The target is an addiction module toxin of the RelE/StbE family, from the Terrabacteria group.

Target sequence: MKVVWNNRFKRAFKKLIKKNHELQNKITTVLILLSEDPFTPSLKSHKLTGNLSELWSCSVSYDCRIIFTFSQDKNSEESLIILVDIGSHDEVY

Starting minibinder sequence: QSLAEEFEAFLEEVENPDSEDLEAAIERLERAFPEFQDEMFSKLINDDFEDDRELNRFFDLLRRMFRLYRKLKRRYEASLRARQ

Modelled complex:
Amino acid sequence: MKVVWNNRFKRAFKKLIKKNHELQNKITTVLILLSEDPFTPSLKSHKLTGNLSELWSCSVSYDCRIIFTFSQDKNSEESLIILVDIGSHDEVY
Amino acid sequence: QSLAEEFEAFLEEVENPDSEDLEAAIERLERAFPEFQDEMFSKLINDDFEDDRELNRFFDLLRRMFRLYRKLKRRYEASLRARQ
Repeated sequence: MKVVWNNRFKRAFKKLIKKNHELQNKITTVLILLSEDPFTPSLKSHKLTGNLSELWSCSVSYDCRIIFTFSQDKNSEESLIILVDIGSHDEVY
Repeated sequence: QSLAEEFEAFLEEVENPDSEDLEAAIERLERAFPEFQDEMFSKLINDDFEDDRELNRFFDLLRRMFRLYRKLKRRYEASLRARQ
């Protein structure tokens, strides 16, 4: 699937890595797996409820997750994953 | 030559090693992957990508390195079992 990098995700990623450089390898692995198959079991992907019903969450580490959504390119009809946010439970919910 | 072009050429060089070069190709990937990862994330942190197309080109190369490493590791491990 093609990845779309939302500016909110980029800003959250910069902040996270500056404080937690050790997460870089885990984030890389999760991003790769997410782009290949977002339902890979280790990701523990699940749909968010309520006002966040279009959004999904997957696990990076104990207190780190990526928020994403699915979309489709109108012109090519290619499936897209939009990376929306990354961080702790309190930062992303 | 851009960094992305350098790593693309590297991947083409190591993607189909014969059996005697297999272990060396794996070692080269183990050294190259963290180097490329560090460059990509450094560029992302510093807003050093020209646009998202360039960012996705780097990400695609990172995915190709990861897949190739897994493929060669499985092949190497299978070769060890065959010797037993």

Every structure and binding effect described here is computed, not measured.

## Mutant 1: F41N+F59E

Binder F41, on helix 2, lies against target F13, Q24 and T28, while binder F59, on helix 3, nestles among target V3, W5, L31, I32 and S35. The predicted verdict on F41N+F59E is greatly reduced binding. No reliable bound arrangement emerges. Putting polar and charged groups against largely nonpolar surface is the likely cost, though the two effects cannot be separated. The starting design remains the current lead.

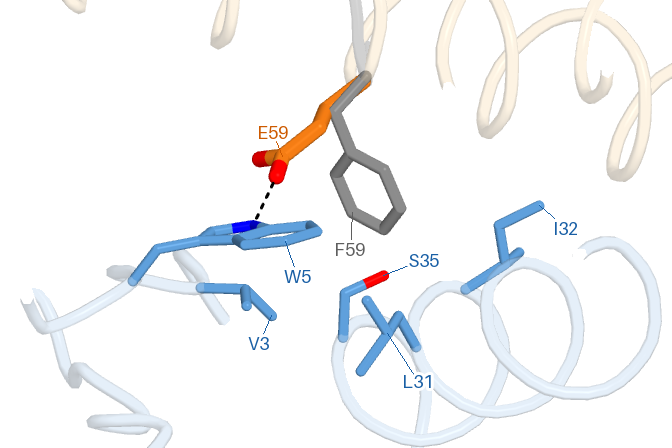
F59E near target V3, W5, L31, I32 and S35, with the old side chain gray, the new one orange and target residues blue. The close-ups each come from a single predicted structure, whose polar contacts are dashed; a bond that most other predictions lack is treated as absent in the text.

## Mutant 2: F41V+D47G

Binder F41 touches target F13, Q24 and T28, and D47, in a binder loop, forms a salt bridge with target K14. This mutant's affinity is estimated to be higher than that of the current lead. V41 still meets target F13 and Q24, G47 makes no lasting contact, and binder F33 shifts from target T28 to I32. A smaller hydrophobic residue may let helix 2 settle better, or glycine may relax the loop. Both mutations are carried forward.

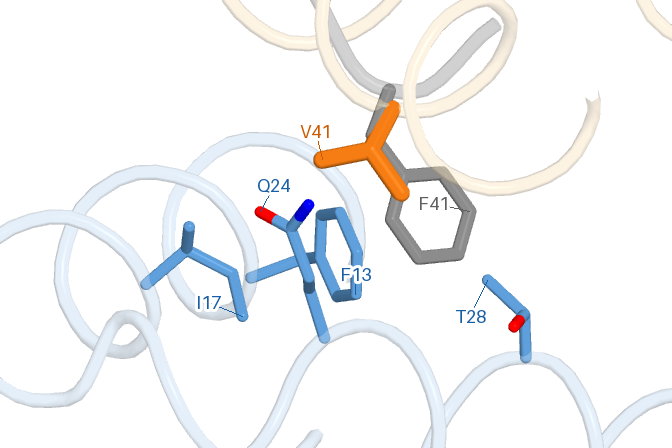
F41V beside target F13, I17, Q24 and T28.

## Mutant 3: Q37F+D38F

On binder helix 2, Q37 hydrogen-bonds to target T28, T29 and the N25 backbone, and D38 to target Q24. In the prediction, Q37F+D38F shows sharply reduced binding. F37 rests against target Q24 and T28, while F38 only grazes target H21 and Q24. Phenyl rings cannot replace the lost hydrogen bonds, which probably leaves this polar stretch poorly satisfied. The pair is dropped.

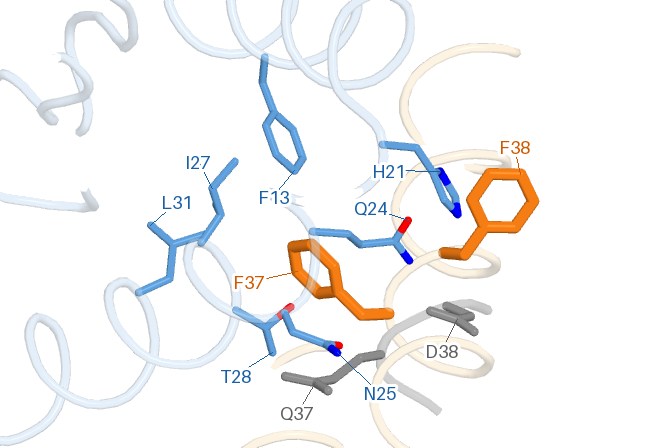
Q37F+D38F with nearby target residues, including H21, Q24, N25 and T28.

## Mutant 4: I45V+L55Y

I45, on binder helix 2, contacts target F13, K14 and I17, and L55, on helix 3, leans on target W5. After I45V+L55Y, the binder is expected to bind far more loosely. Its position on the target becomes uncertain. Tyrosine may crowd target W5, and valine may cover less hydrophobic surface, but neither is tested alone. The current lead stays.

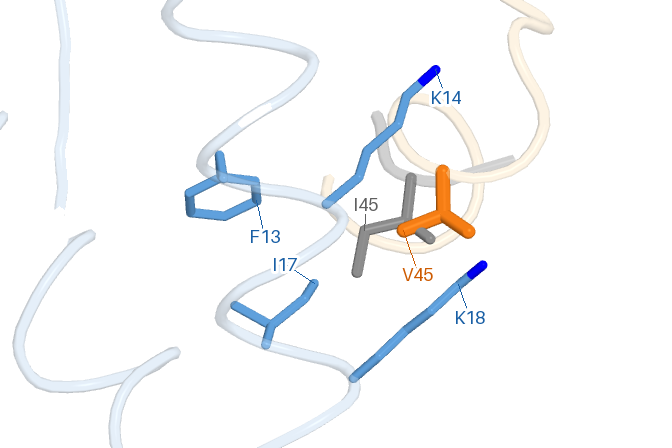
I45V near target F13, K14, I17 and K18.

## Mutant 5: L55M

Binder L55, the neighbor of target W5, now changes on its own. Versus the current lead, L55M is predicted to be the weaker binder. M55 retains target W5 and reaches K10, and binder M40 also meets W5. However, binder V41 loses target F13 and binder I45 loses target K14. The longer side chain may disturb how helix 2 sits, offsetting the added contacts. Leucine is retained.

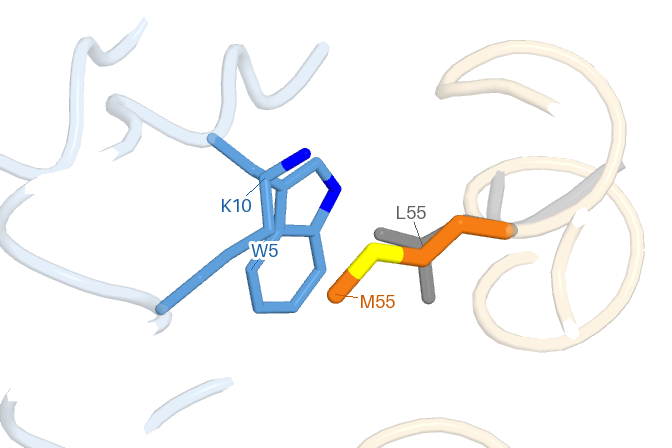
L55M beside target W5 and K10.

## Mutant 6: L55H+F59I

Binder L55 and F59 both touch target W5, and F59 also reaches target V3, L31, I32 and S35. The computed verdict on L55H+F59I is a large loss of binding. The complex is too uncertain for its contacts to be read. A more polar residue at 55 and a smaller, branched one at 59 plausibly spoil the hydrophobic fit together. Neither is kept.

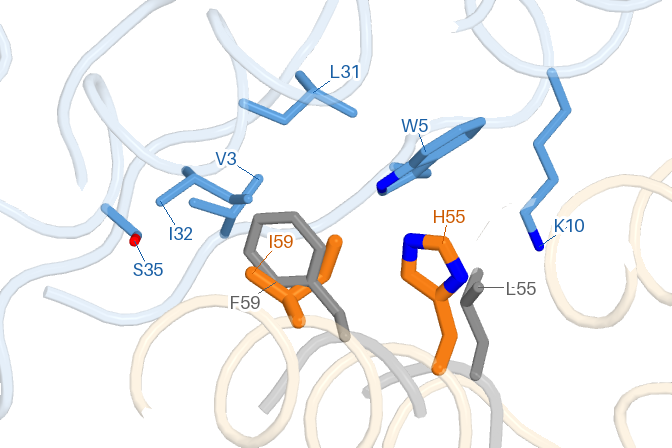
L55H+F59I among target V3, W5, K10, L31, I32 and S35.

## Mutant 7: Q37N

Binder Q37 lies against target N25 and hydrogen-bonds to its backbone, as well as to target T28 and T29. The affinity of Q37N is estimated to exceed that of the current lead. N37 hydrogen-bonds to target N25, T28 and the Q24 backbone, and sits against T28. Binder F66 also gains contact with target T29. The same amide on a shorter side chain seems to match this polar patch better. Q37N joins F41V+D47G in the current lead.

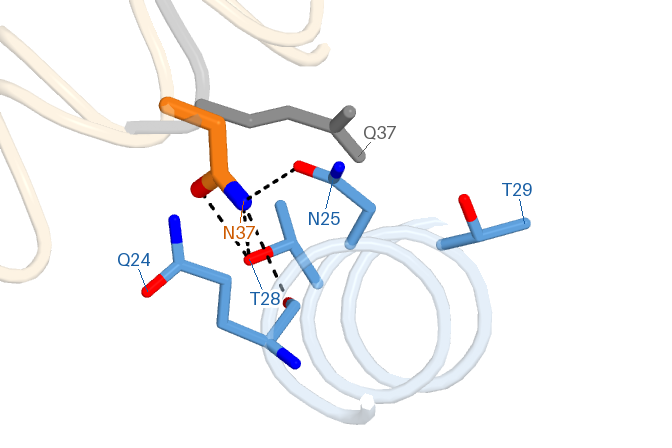
Q37N near target Q24, N25, T28 and T29.

## Mutant 8: M40Q+L55I

M40, on binder helix 2, just brushes target T28, while binder L55 contacts target W5. As modelled, M40Q+L55I shows greatly reduced binding. Q40 has no persistent partner, and I55 still meets W5. Binder F33, V41 and L44 lose target I32, F13 and K10, respectively. Branching closer to the backbone at 55, or added polarity at 40, may unseat helix 2. Both are discarded.

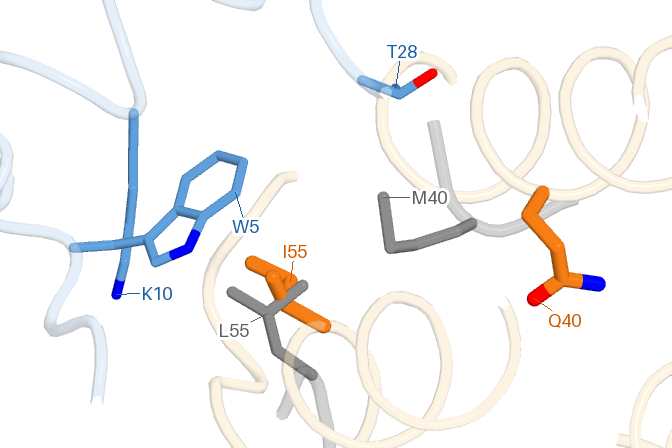
M40Q+L55I with target W5, K10 and T28.

## Mutant 9: L62K+R70Q

These binder helix 3 residues make only light contact, L62 with target T28 and I32, and R70 with target L33. After L62K+R70Q, the binder is predicted to bind much more loosely. No dependable placement is found, and such faint original contacts hardly explain the loss. One possibility is that lysine brings a charge into a sheltered hydrophobic spot. The current lead is unchanged.

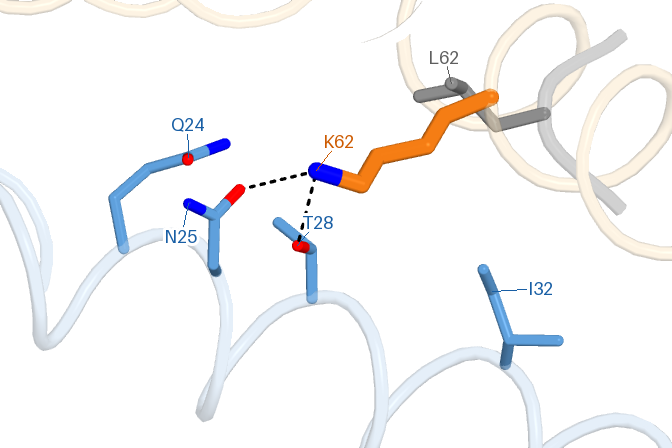
L62K near target Q24, N25, T28 and I32.

## Mutant 10: D38H+I45Y

Binder D38 hydrogen-bonds to target Q24. Binder I45 touches target F13 and K14, and its backbone hydrogen-bonds to K14. Versus the current lead, D38H+I45Y is modelled as an about equally good binder. H38 merely skims Q24, and Y45 lies against K14 alone. Both positions appear to have some latitude, unless opposing effects cancel. The pair is not adopted.

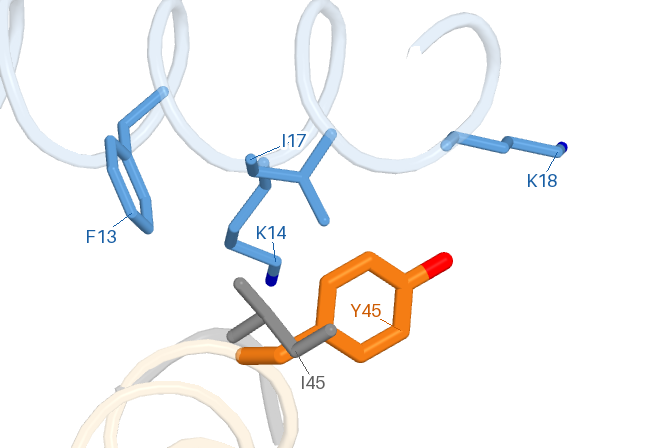
I45Y beside target F13, K14, I17 and K18.

## Mutant 11: R53A+R75A

Neither R53 nor R75, both on binder helix 3, has a regular partner on the target. The predicted verdict on R53A+R75A is reduced binding. The alanines have no such partner either, so contacts do not explain the result. An indirect effect on the binder's fold or charge is possible. Both arginines stay.

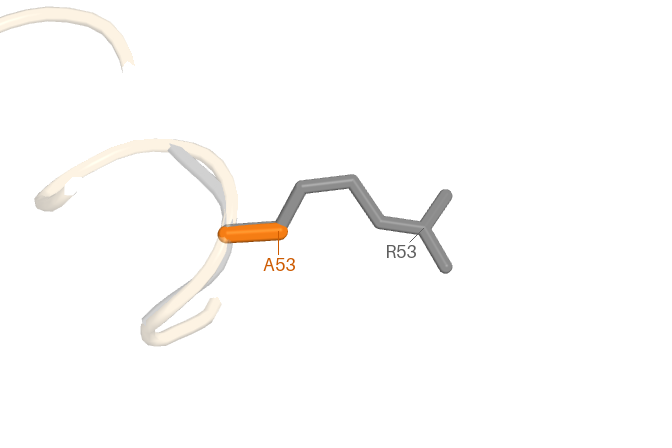
R53A, with no target residue close enough to be drawn.

## Mutant 12: F33Y+N56I

F33, on binder helix 2, touches target I32, while N56, on helix 3, hydrogen-bonds to target W5 and the V3 backbone. This mutant's affinity is estimated to be lower than that of the current lead. Y33 keeps I32 and adds hydrogen bonding to target T29. I56 only grazes target V3 and W5, and contact with target S35 passes from binder F59 to R63. Losing the bonds to the target strand may outweigh whatever tyrosine offers, though neither mutation is isolated. Neither is carried forward.

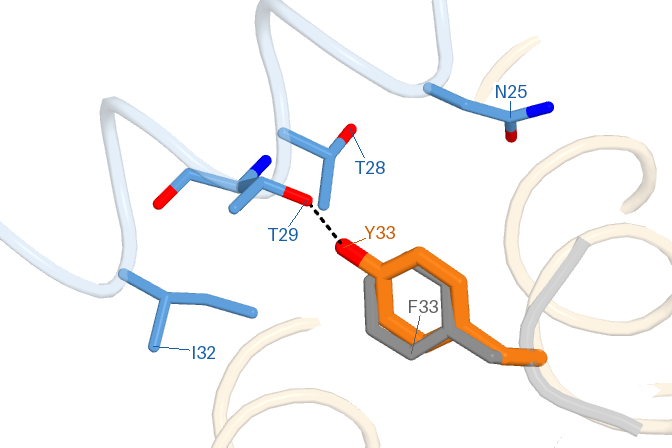
F33Y near target N25, T28, T29 and I32.

## Mutant 13: F66D

F66, on binder helix 3, covers target T29, I32 and L33. In the calculation, F66D shows essentially unchanged binding. D66 retains I32 but sits near the like charge of target E36. Binder R63 loses its salt bridge to E36, binder R67 loses its packing there, and binder R70 forms a new bridge to it. The nearby arginines may buffer the added charge, and the ring seems dispensable. The current lead keeps F66.

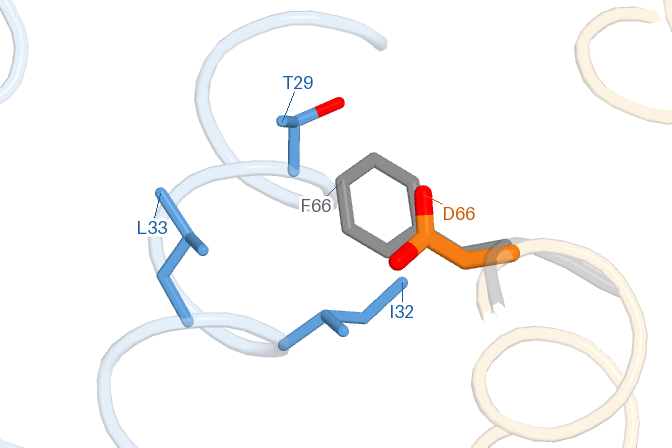
F66D beside target T29, I32 and L33.

## Mutant 14: R67I

R67, on binder helix 3, lies along target E36 and forms a salt bridge with it. After R67I, the binder is expected to bind about as before. I67 scarcely reaches E36. The bridge probably contributes little, as is common for ion pairs exposed to water, and binder R63 also pairs with E36. The mutation is not taken up.

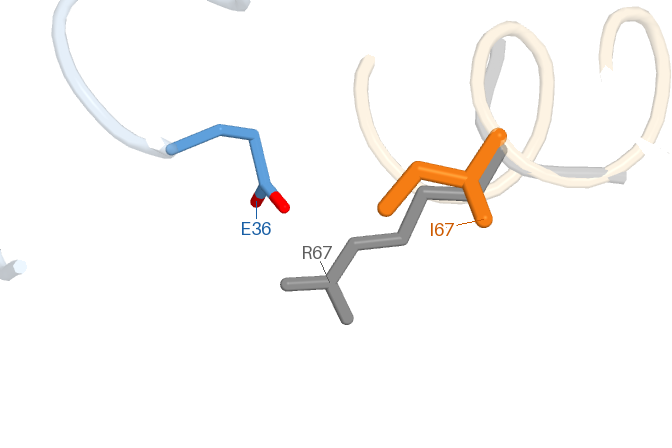
R67I next to target E36.

## Mutant 15: F59L

Binder F59 spans target V3 and W5 on a strand and L31, I32 and S35 on a helix. Versus the current lead, F59L is computed to be the weaker binder. L59 retains only V3. Binder R63 loses its bonds to target M1 and E36, while binder D52 gains target W5 and binder R70 pairs with E36. Hydrophobicity alone seems insufficient here, as leucine lacks the ring's reach across strand and helix. F59 stays.

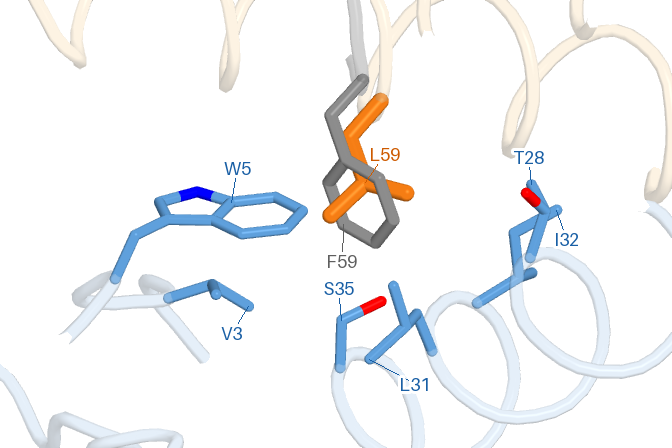
F59L among target V3, W5, T28, L31, I32 and S35.

## Mutant 16: R63A

R63, on binder helix 3, touches target I32, hydrogen-bonds to the target M1 backbone and forms a salt bridge with target E36. The modelled verdict on R63A is roughly unchanged binding. A63 still contacts I32, and binder R70 picks up a bridge to E36. The arginines on this helix can apparently stand in for one another. The current lead is retained.

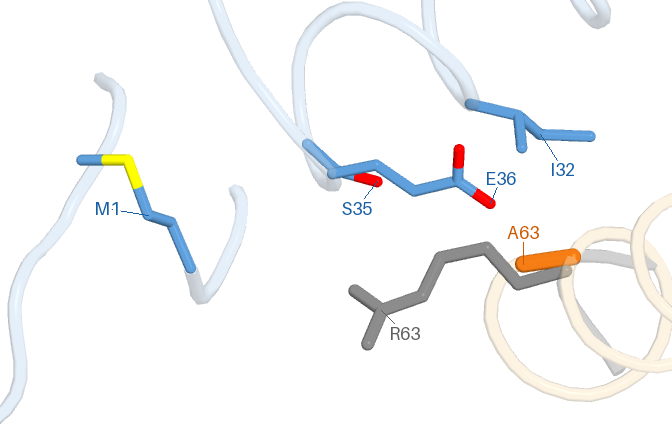
R63A near target M1, I32, S35 and E36.

## Mutant 17: F66M+R70N

Binder F66 contacts target T29, I32 and L33, and binder R70 brushes that same L33. This mutant's affinity is estimated to be close to that of the current lead. M66 keeps T29 and I32, N70 has no lasting contact, and binder R67 no longer lies against target E36. This suggests a forgiving interface edge where contact with target L33 matters little. Neither mutation is adopted.

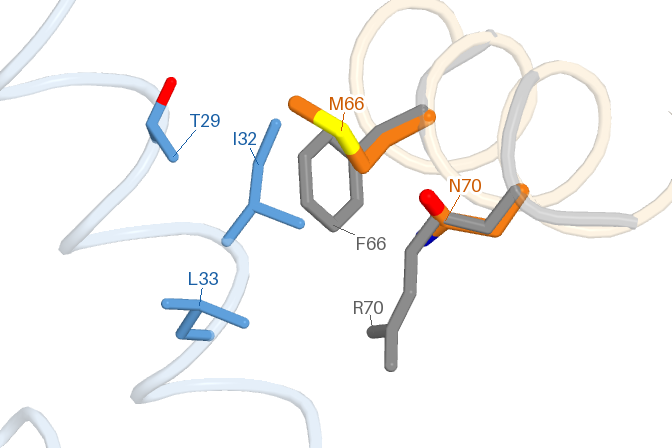
F66M+R70N with target T29, I32 and L33.

## Mutant 18: L44F+F66V

L44, on binder helix 2, sits against target K10 and F13, and binder F66 against target T29, I32 and L33. L44F+F66V shows little change in predicted binding. F44 keeps both partners, while V66 holds only I32. Binder F33 moves from target I32 to N25, binder V41 loses target F13, and binder R70 replaces R63 in pairing with target E36. Position 44 seems to accommodate a larger hydrophobic group, at least in this pairing. The current lead stands.

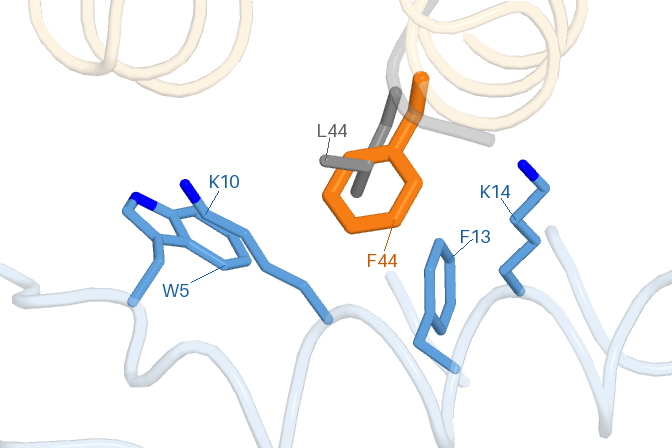
L44F near target W5, K10, F13 and K14.

## Mutant 19: F59D+R63Q

Binder F59 occupies the patch formed by target V3, W5, L31, I32 and S35, and binder R63 contacts target M1, I32 and E36. After F59D+R63Q, the binder is predicted to bind far more loosely. It can no longer be placed with confidence. Since R63A is tolerated and F59L is not, the likelier cause is replacing the ring with a small charged group on nonpolar surface. Both mutations are dropped.

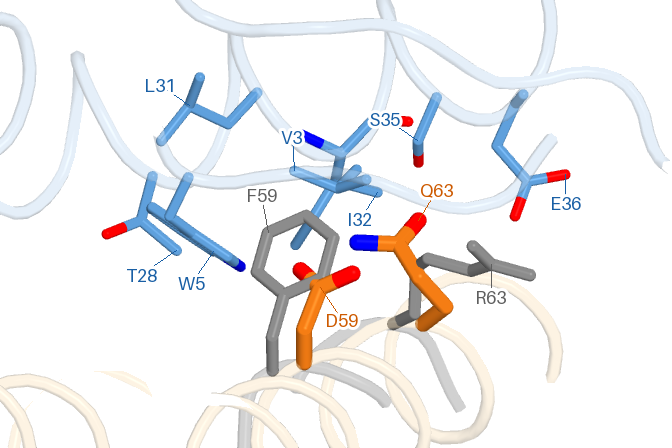
F59D+R63Q laid onto the current lead's pose, near target V3, W5, L31, I32, S35 and E36.

## The final design

The best design overall is mutant 7, which carries Q37N+F41V+D47G. It is predicted to bind far better than the starting design, and its interface is modelled with confidence.

Final sequence: QSLAEEFEAFLEEVENPDSEDLEAAIERLERAFPEFNDEMVSKLINGDFEDDRELNRFFDLLRRMFRLYRKLKRRYEASLRARQ

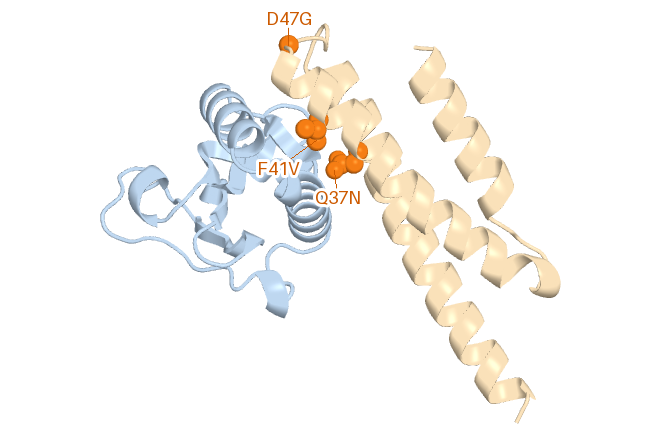
The whole final complex, with the target pale blue, the binder pale orange and side chains that differ from the start as orange spheres.

## What this target wants from a binder

The predictions favor a closely fitted hydrophobic center on binder helix 3, with phenylalanine at 59 spanning target V3, W5, L31, I32 and S35, and leucine at 55 against W5. Even the conservative F59L and L55M lower predicted binding. Beside this center, the favored design uses N56 to hydrogen-bond to the target strand and D52, which is never varied, to pair with target K10.

On binder helix 2, the predictions favor a short amide at 37, facing target Q24, N25 and T28. Hydrophobic residues at binder 41, 44 and 45 cover the area around target F13, with valine at 41 favored in combination with glycine at 47. Binder 38, 44 and 45 tolerate some substitutions in paired mutants. Binder 63, 66 and 67 each tolerate a drastic one, and no single salt bridge to target E36 appears essential.

The changes to avoid are smaller or charged residues at binder 59, reshaping 55, and replacing the polar pair at 37 and 38 with phenylalanines. Paired mutants also warn, less specifically, against a charge at binder 62, polar residues at 40 or 41, losing the amide at 56, and removing R53 and R75 together, even though neither holds a contact with the target.